The target is a toxin from Rhizobium, or possibly one domain of it.

Target sequence: MAAYRLTQTADARLSGIYEYSHLTFGEAQADAYLIDLHRIFELLAETPFMGRDCSELGTGLRRILHRRHVAFYRIMPEGVLIVYIIGADQLPEKHLRPDQ

The site combines a helix, neighbouring strands and the loops around them. A 93-residue minibinder is modelled against it.

Starting binder sequence: SEKEKFIEKFKNELLFLEPGSDVDPEGYAMSIFEVLRKAGASLDEILKVFKEGYEAYKKKYEGAGPNSDEWIKMLEEIYESAKKIVEEAKKKQ

In silico complex, binder last:
């Protein structure tokens, strides 16, 4: 079965997204949004080429916009690795700086 | 069955990929095709998944706004890509 993993950076960002959503919109809405994000990551793992190729931002990098966030990921032998997550309003290349 | 679970999943997930997704229509179509073929779906069953997903979303959201119209166009591109994939598969049979 295909699986997804998150880098430590992506995992921390996901936790931050949940915390902000919980404080701003309450537990029910934050839970629903987090579940929805995990469902999209599961779909990416099963259909790894569904995201847009963005190799110009990093070798083998792909991305997908879902709701208010963009997830950047790489295809792995057994699924995908979620590398970084940003807000949809932050989609310029300067947020991906490999030397940082 | 596993086939039927995947068919239902992709029909519902296609509807859940709302306007603004950075979907590669050829890549997505190929990925879904491969999953469904491995699960035992016929070529006609696979095309039906793409057709029904596109038609269901269009029926619900056509004219709802520019973002919905953009996603309808993307779903159409995905379906057109699926037709080409299935056509090529039929030539290899």
């Amino acid at each position: 079965m295909a699986a997804y993993r998150l880098t430590q950076t992506a995992d921390a960002r996901l936790s931050g997204i949940y915390e902000y959503s919980h404080l701003t919109f309450g537990e029910a809405q934050a839970d629903a949004y987090l579940i929805d994000l995990h469902r999209i990551f599961e779909l990416l793992a099963e259909t790894p080429f569904m995201g847009r190729d963005c190799s110009e931002l990093g070798t083998g990098l792909r991305r997908i916009l879902h709701r208010r966030h963009v997830a950047f990921y790489r295809i792995m032998p057994e699924g995908v690795l979620i590398v970084y997550i940003i807000g949809a309003d932050q989609l310029p290349e300067k947020h991906l700086r490999p030397d940082q | 069955s596993e086939k039927e679970k995947f068919i239902e999943k992709f029909k519902n997930e296609l509807l859940f990929l709302e306007p603004g997704s950075d979907v590669d229509p050829e890549g997505y179509a190929m990925s879904i095709f491969e999953v469904l073929r491995k699960a035992g779906a016929s070529l006609d069953e696979i095309l039906k998944v793409f057709k029904e997903g596109y038609e269901a979303y269009k029926k619900k959201y056509e004219g709802a706004g520019p973002n919905s119209d953009e996603w309808i166009k993307m779903l159409e591109e995905i379906y057109e890509s699926a037709k080409k994939i299935v056509e090529e598969a039929k030539k290899k049979q």

On the target, the helix supplies R39, L43 and E46, a loop supplies T47 to M50, and the strands supply R52, R62 and I64 to H66. All structures and binding outcomes here are predictions, with no experimental measurement behind them. Each mutant is made from, and compared with, the best design so far. Replacements are always in the binder and carry forward only where stated.

Q: Does E13I/D22E undermine what the starting design does well?

A: Yes, predicted binding falls. Binder E13 originally forms a salt bridge with target R39 and rests against L43, while binder D22 pairs with target R63 and shares a backbone hydrogen bond with R52. The mutant has no reliable pose. Disturbed charge pairing is a plausible cause, though neither replacement is isolated.

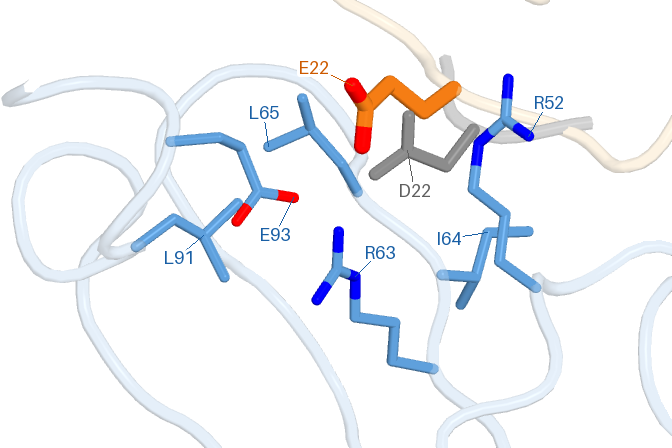
D22E is shown with target R52, R63, I64 and L65, the old side chain in gray, the new in orange and target residues in blue. Only one of the repeated predictions is pictured each time, with dashes for its possible hydrogen bonds; the text follows the consensus of the predictions, so the two can differ.

Q: Is a colleague right that E13Y/G27H binds more poorly than the best design so far?

A: Yes, according to the prediction, and its placement is uncertain. Tyrosine cannot reproduce the salt bridge to target R39. Binder G27 only grazes target F49 and M50, but a histidine there may cause crowding.

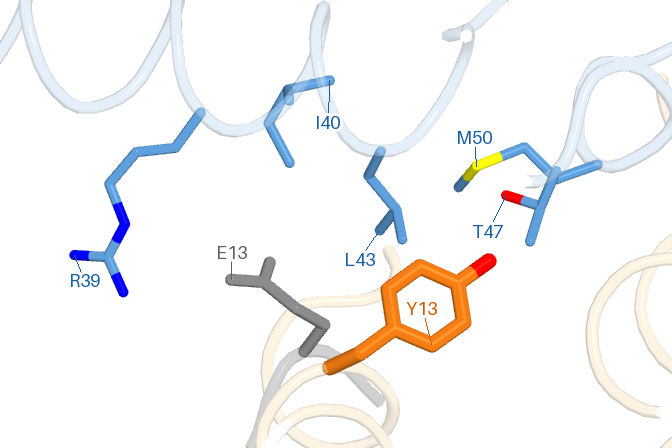
E13Y is overlaid on the earlier pose beside target R39, I40 and L43.

Q: Suppose D22S/V23A is present. Does the design become a poorer binder?

A: Yes, it is predicted to be poorer. Serine removes the charge that pairs with target R63, and alanine shortens a side chain lightly touching target M50. Either loss could explain why no dependable pose emerges.

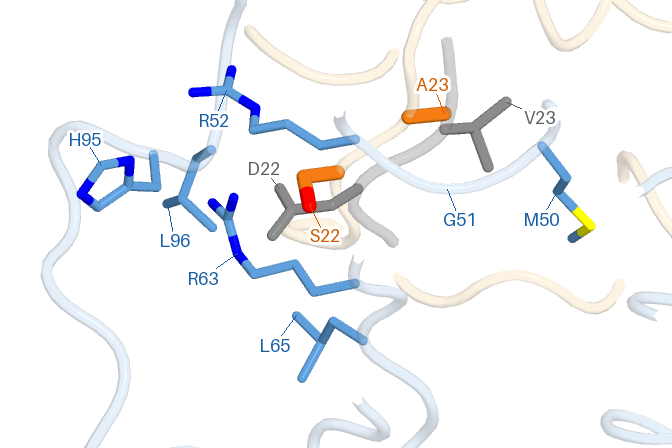
D22S/V23A is shown with target M50, R52, R63 and L65.

Q: Where does S31D/K92R stand relative to the best design so far?

A: Behind it in predicted binding, with no settled pose. Binder S31, in helix 2, sits against target T47 and hydrogen-bonds to the F49 backbone. Binder K92 makes no lasting contact, so suspicion falls on burying a charged aspartate against the target loop.

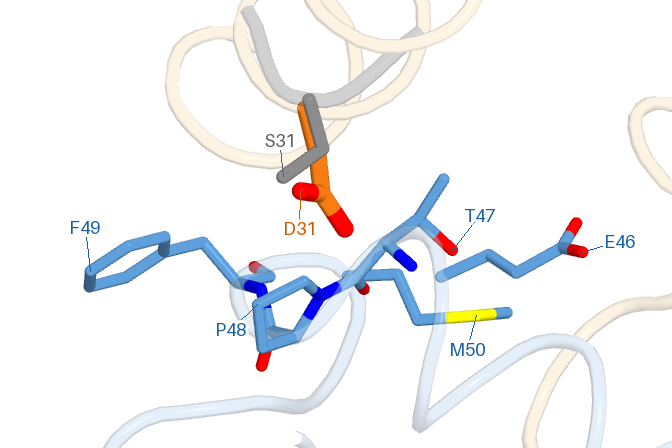
S31D is overlaid on the earlier pose beside target T47, P48 and F49.

Q: Is binding gained or reduced with S31I?

A: Reduced, in the prediction, and this replacement alone leaves the pose uncertain. Isoleucine has no hydroxyl to offer the backbone of target F49, and its branched side chain probably fits poorly beside T47.

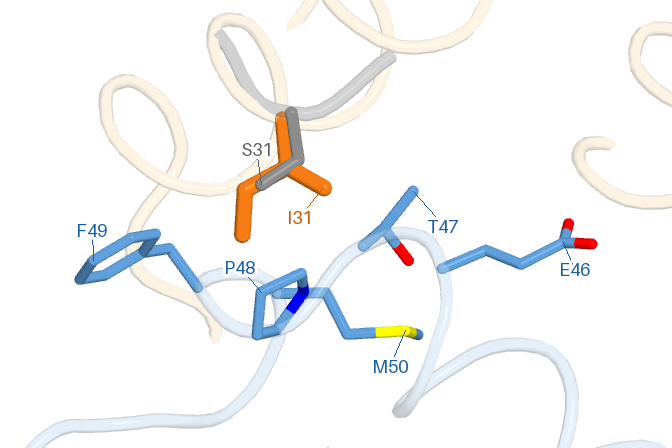
S31I is overlaid on the earlier pose beside target E46 to M50.

Q: With E18A, is binding increased, decreased or unchanged?

A: Predicted binding is greatly increased, and E18A carries forward. Binder E18, in the loop, has no stable contact, and alanine merely brushes target M50 and H66. Elsewhere, binder S21 gains packing with target I64 and binder D24 with target R52, although binder E13 loses its salt bridge. Removing the glutamate may let the whole loop seat better.

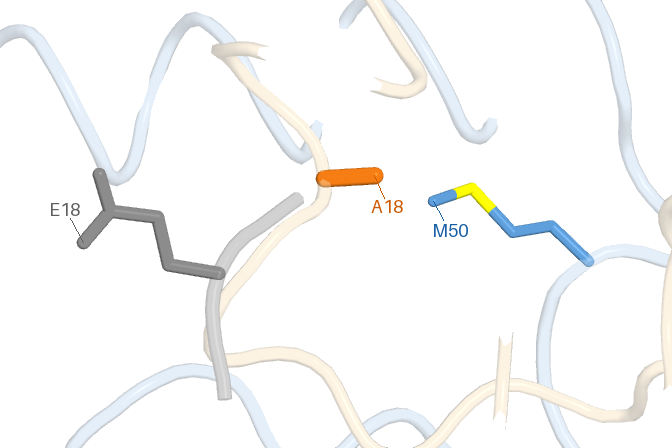
E18A is shown near target M50, with the old binder overlaid on the new pose.

Q: Does E13L/D22P undermine the best design so far?

A: Yes, predicted binding drops sharply, leaving no trustworthy pose. Beforehand, binder E13 touches target L43 near the like-charged E46. Binder D22 has by now paired with target R52 and bonded to the L65 backbone. Proline lacks both the charge and a backbone NH, which may outweigh any repulsion that leucine relieves.

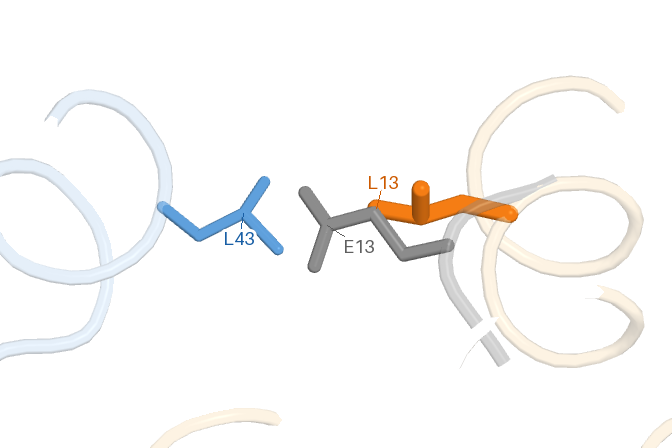
E13L is overlaid on the earlier pose beside target L43.

Q: Is it true that F6K/F10M binds more poorly than the best design so far?

A: No, it is predicted to bind more strongly, and both replacements stay. In helix 1, F6 hardly reaches target E46, whereas lysine forms a salt bridge with it. Methionine touches target T47 more lightly than F10 does. Binder E13 regains target R39, and the binder loop trades several contacts, bringing V23 against target I64. The new charge pair plausibly helps, but is not tested alone.

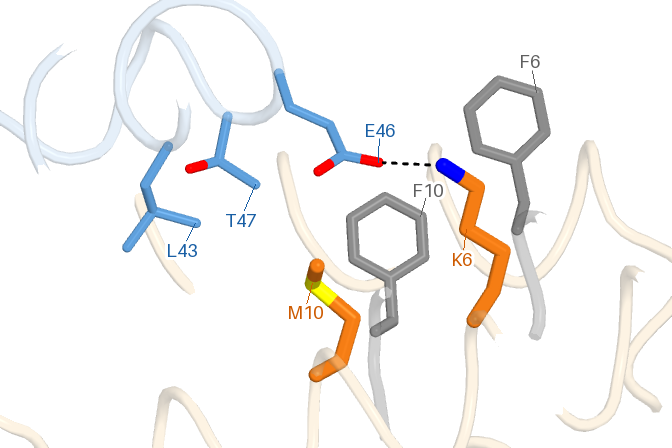
F6K/F10M is shown with target L43, E46 and T47.

Q: Suppose K6H/S31W is introduced. Is the result a poorer binder?

A: Yes, a far poorer one is predicted, with no reliable placement. Mostly neutral histidine is a weak substitute for lysine opposite target E46. Tryptophan removes the hydroxyl that bonds to target F49 and probably overfills the space beside T47.

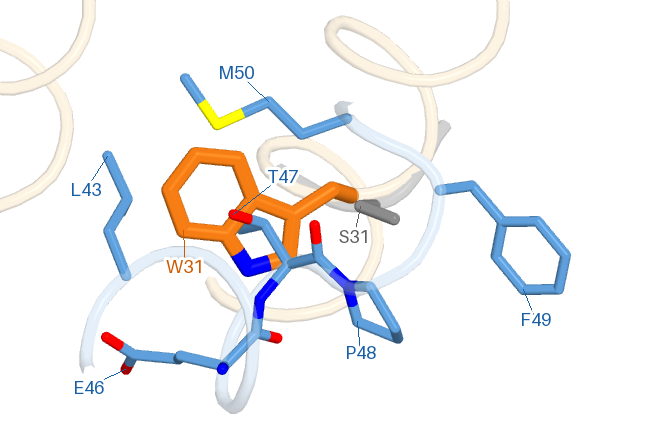
S31W is overlaid on the earlier pose beside target L43 and E46 to M50.

Q: Where does E13R/D24E stand against the best design so far?

A: Far behind in predicted binding, and its pose is unresolved. Arginine puts a positive charge where binder E13 pairs with target R39. Binder D24 bonds to the backbone of target M50, lies against R52 and pairs with R62, an arrangement that a longer acid might upset.

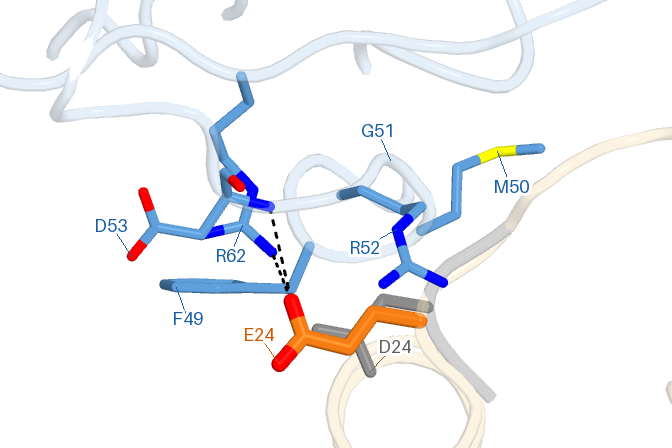
D24E is shown with target M50, R52 and R62.

Q: Is binding gained or reduced with L15I/F16N?

A: A gain is predicted, and both replacements are kept. Neither original helix 1 residue holds a target contact. Nor does I15, and N16 only skims target R39. Binder M10 and V35 now pack against target E46, suggesting an indirect adjustment of the helices.

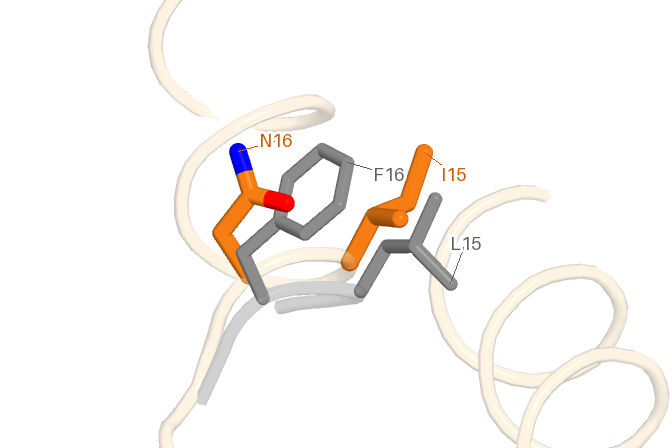
L15I/F16N is shown with no target residue close enough to draw.

Q: Is the effect of K6H/W71N an increase in binding, a decrease or no change?

A: A predicted decrease. Histidine loses the salt bridge to target E46, and packing by binder M10, V23 and V35 also disappears. Position 71 has no steady contact before or after, though removing a tryptophan could loosen the binder's fold.

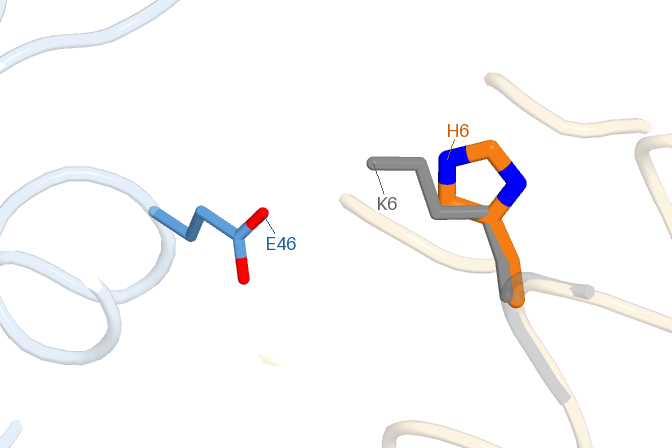
K6H is shown with target E46.

Q: Does S21T/V35I undermine what the best design so far does well?

A: Yes, computed binding weakens. Binder S21 only grazes target L65 and H66, whereas threonine packs against I64 and hydrogen-bonds to H66. Isoleucine keeps the valine's contact with target E46. However, binder M10 loses its packing with target E46 and binder V23 with target I64, so the new contacts may cost more than they add.

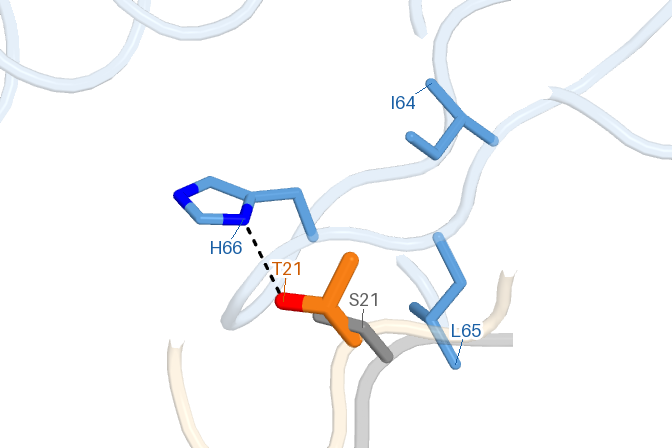
S21T is shown with target I64, L65 and H66.

Q: A colleague expects E13N/N67L to bind more poorly than the best design so far. Does the prediction agree?

A: Yes, modelled binding is weaker. Asparagine still touches target L43 but loses the salt bridge to R39, while binder position 67 remains without stable contact. Binder K9 and S21 gain contacts as V23 and V35 lose some. The missing charge is a likely contributor.

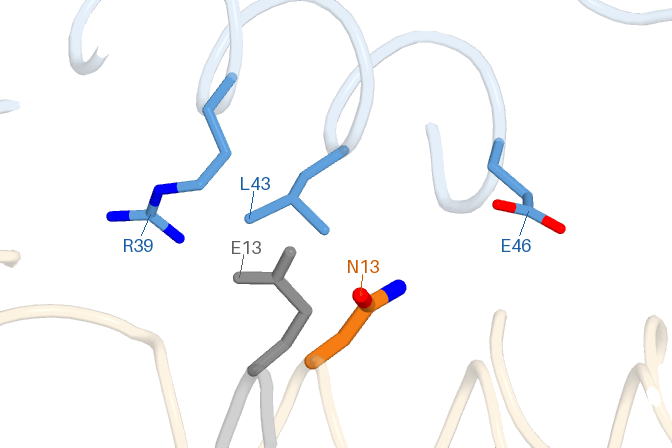
E13N is shown with target R39, L43 and E46.

Q: Suppose the design carries G20E/G27M. Does it become a poorer binder?

A: Yes, much poorer by prediction, with no dependable pose. Binder G20 lightly touches target L65, and binder G27 brushes target F49 and M50. Long side chains may not fit these close approaches, and the loop may need glycine's flexibility.

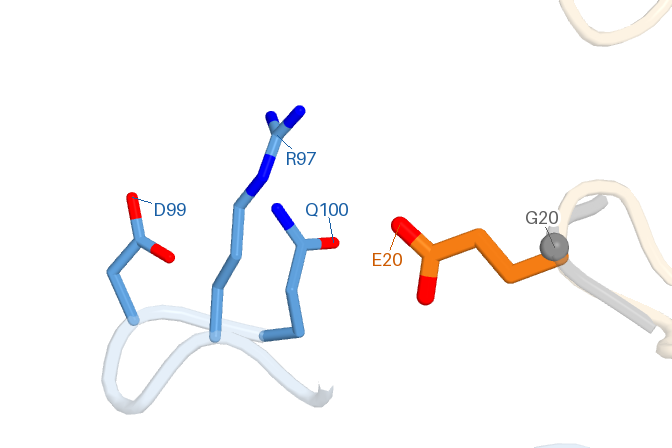
G20E is shown with target R97, D99 and Q100.

Q: Where does S21Y/W71S stand relative to the best design so far?

A: Far behind in computed binding. Tyrosine turns serine's faint contacts into packing against target M50 and H66, plus a hydrogen bond to H66, but binder M10 and V23 lose packing. Position 71 still holds no contact. These contacts do not readily explain so large a drop, and losing W71 may harm the fold.

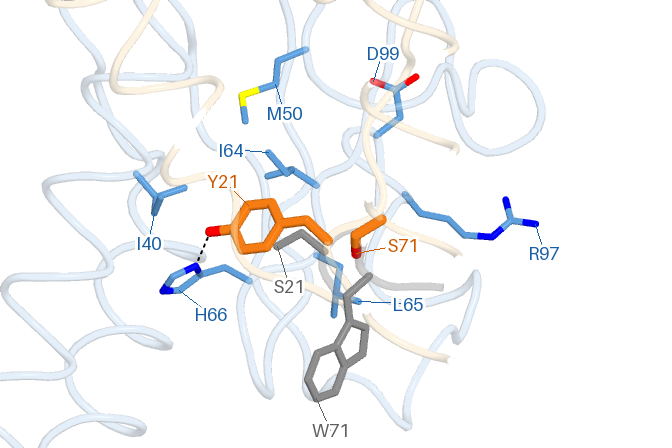
S21Y/W71S is shown with target M50, I64, L65 and H66.

Q: Is binding gained or reduced with M10T/Y28F?

A: Predicted binding is reduced. The shorter threonine loses methionine's contact with target E46. Phenylalanine keeps tyrosine's packing against target T47 and M50 and adds L43. Lost reach at position 10 seems the simpler explanation, though the missing tyrosine hydroxyl could also matter.

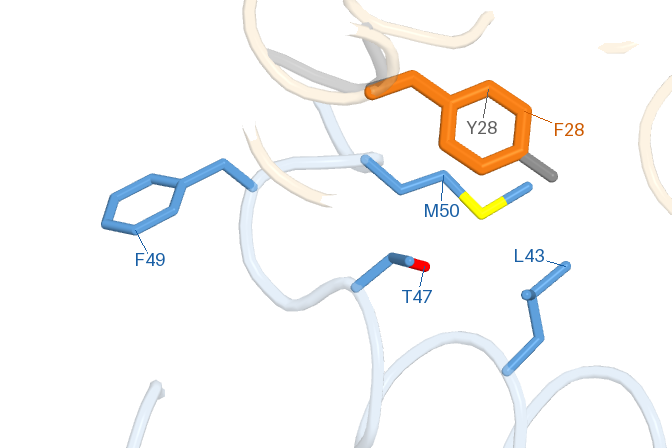
Y28F is shown with target L43, T47, F49 and M50.

The best design overall carries F6K/F10M/L15I/F16N/E18A and is predicted to bind far better than the start.

Final binder sequence: SEKEKKIEKMKNELINLAPGSDVDPEGYAMSIFEVLRKAGASLDEILKVFKEGYEAYKKKYEGAGPNSDEWIKMLEEIYESAKKIVEEAKKKQ

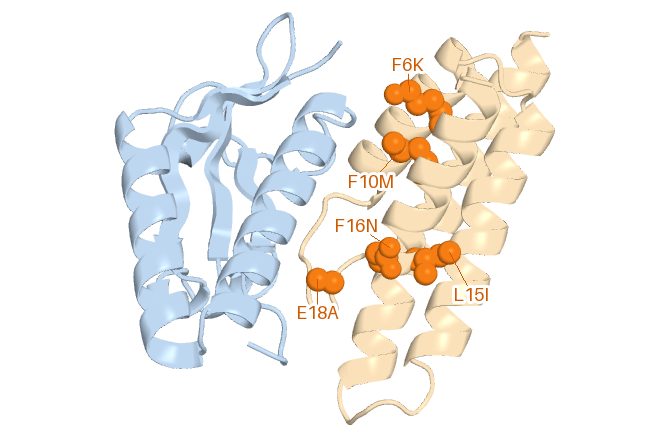
The final complex shows the target in pale blue and the binder in pale orange, with side chains that differ from the start as orange spheres.

Against this target, the predictions favor matched charges on both sides of a closely packed centre. Along the target helix, binder K6 and K9 pair with target E46, binder M10 and V35 pack against that same residue, and binder E13 meets target R39 and L43. Along the strands, the binder's short acids D22 and D24 pair with target R52 and R62, while its nonpolar V23 rests against target M50 and I64. In between, the binder's aromatic Y28 covers target T47 and M50, and its small S31 hydrogen-bonds to the target loop's backbone.

The predictions also favor alanine over glutamate at binder position 18 and serine over isoleucine at 31, the two choices tested alone. Paired replacements support keeping I15 with N16. They argue, less conclusively, against altering the acids at 13, 22 and 24, enlarging G20, S21 or G27, or replacing K6 or W71. An added contact is best judged together with the packing lost elsewhere.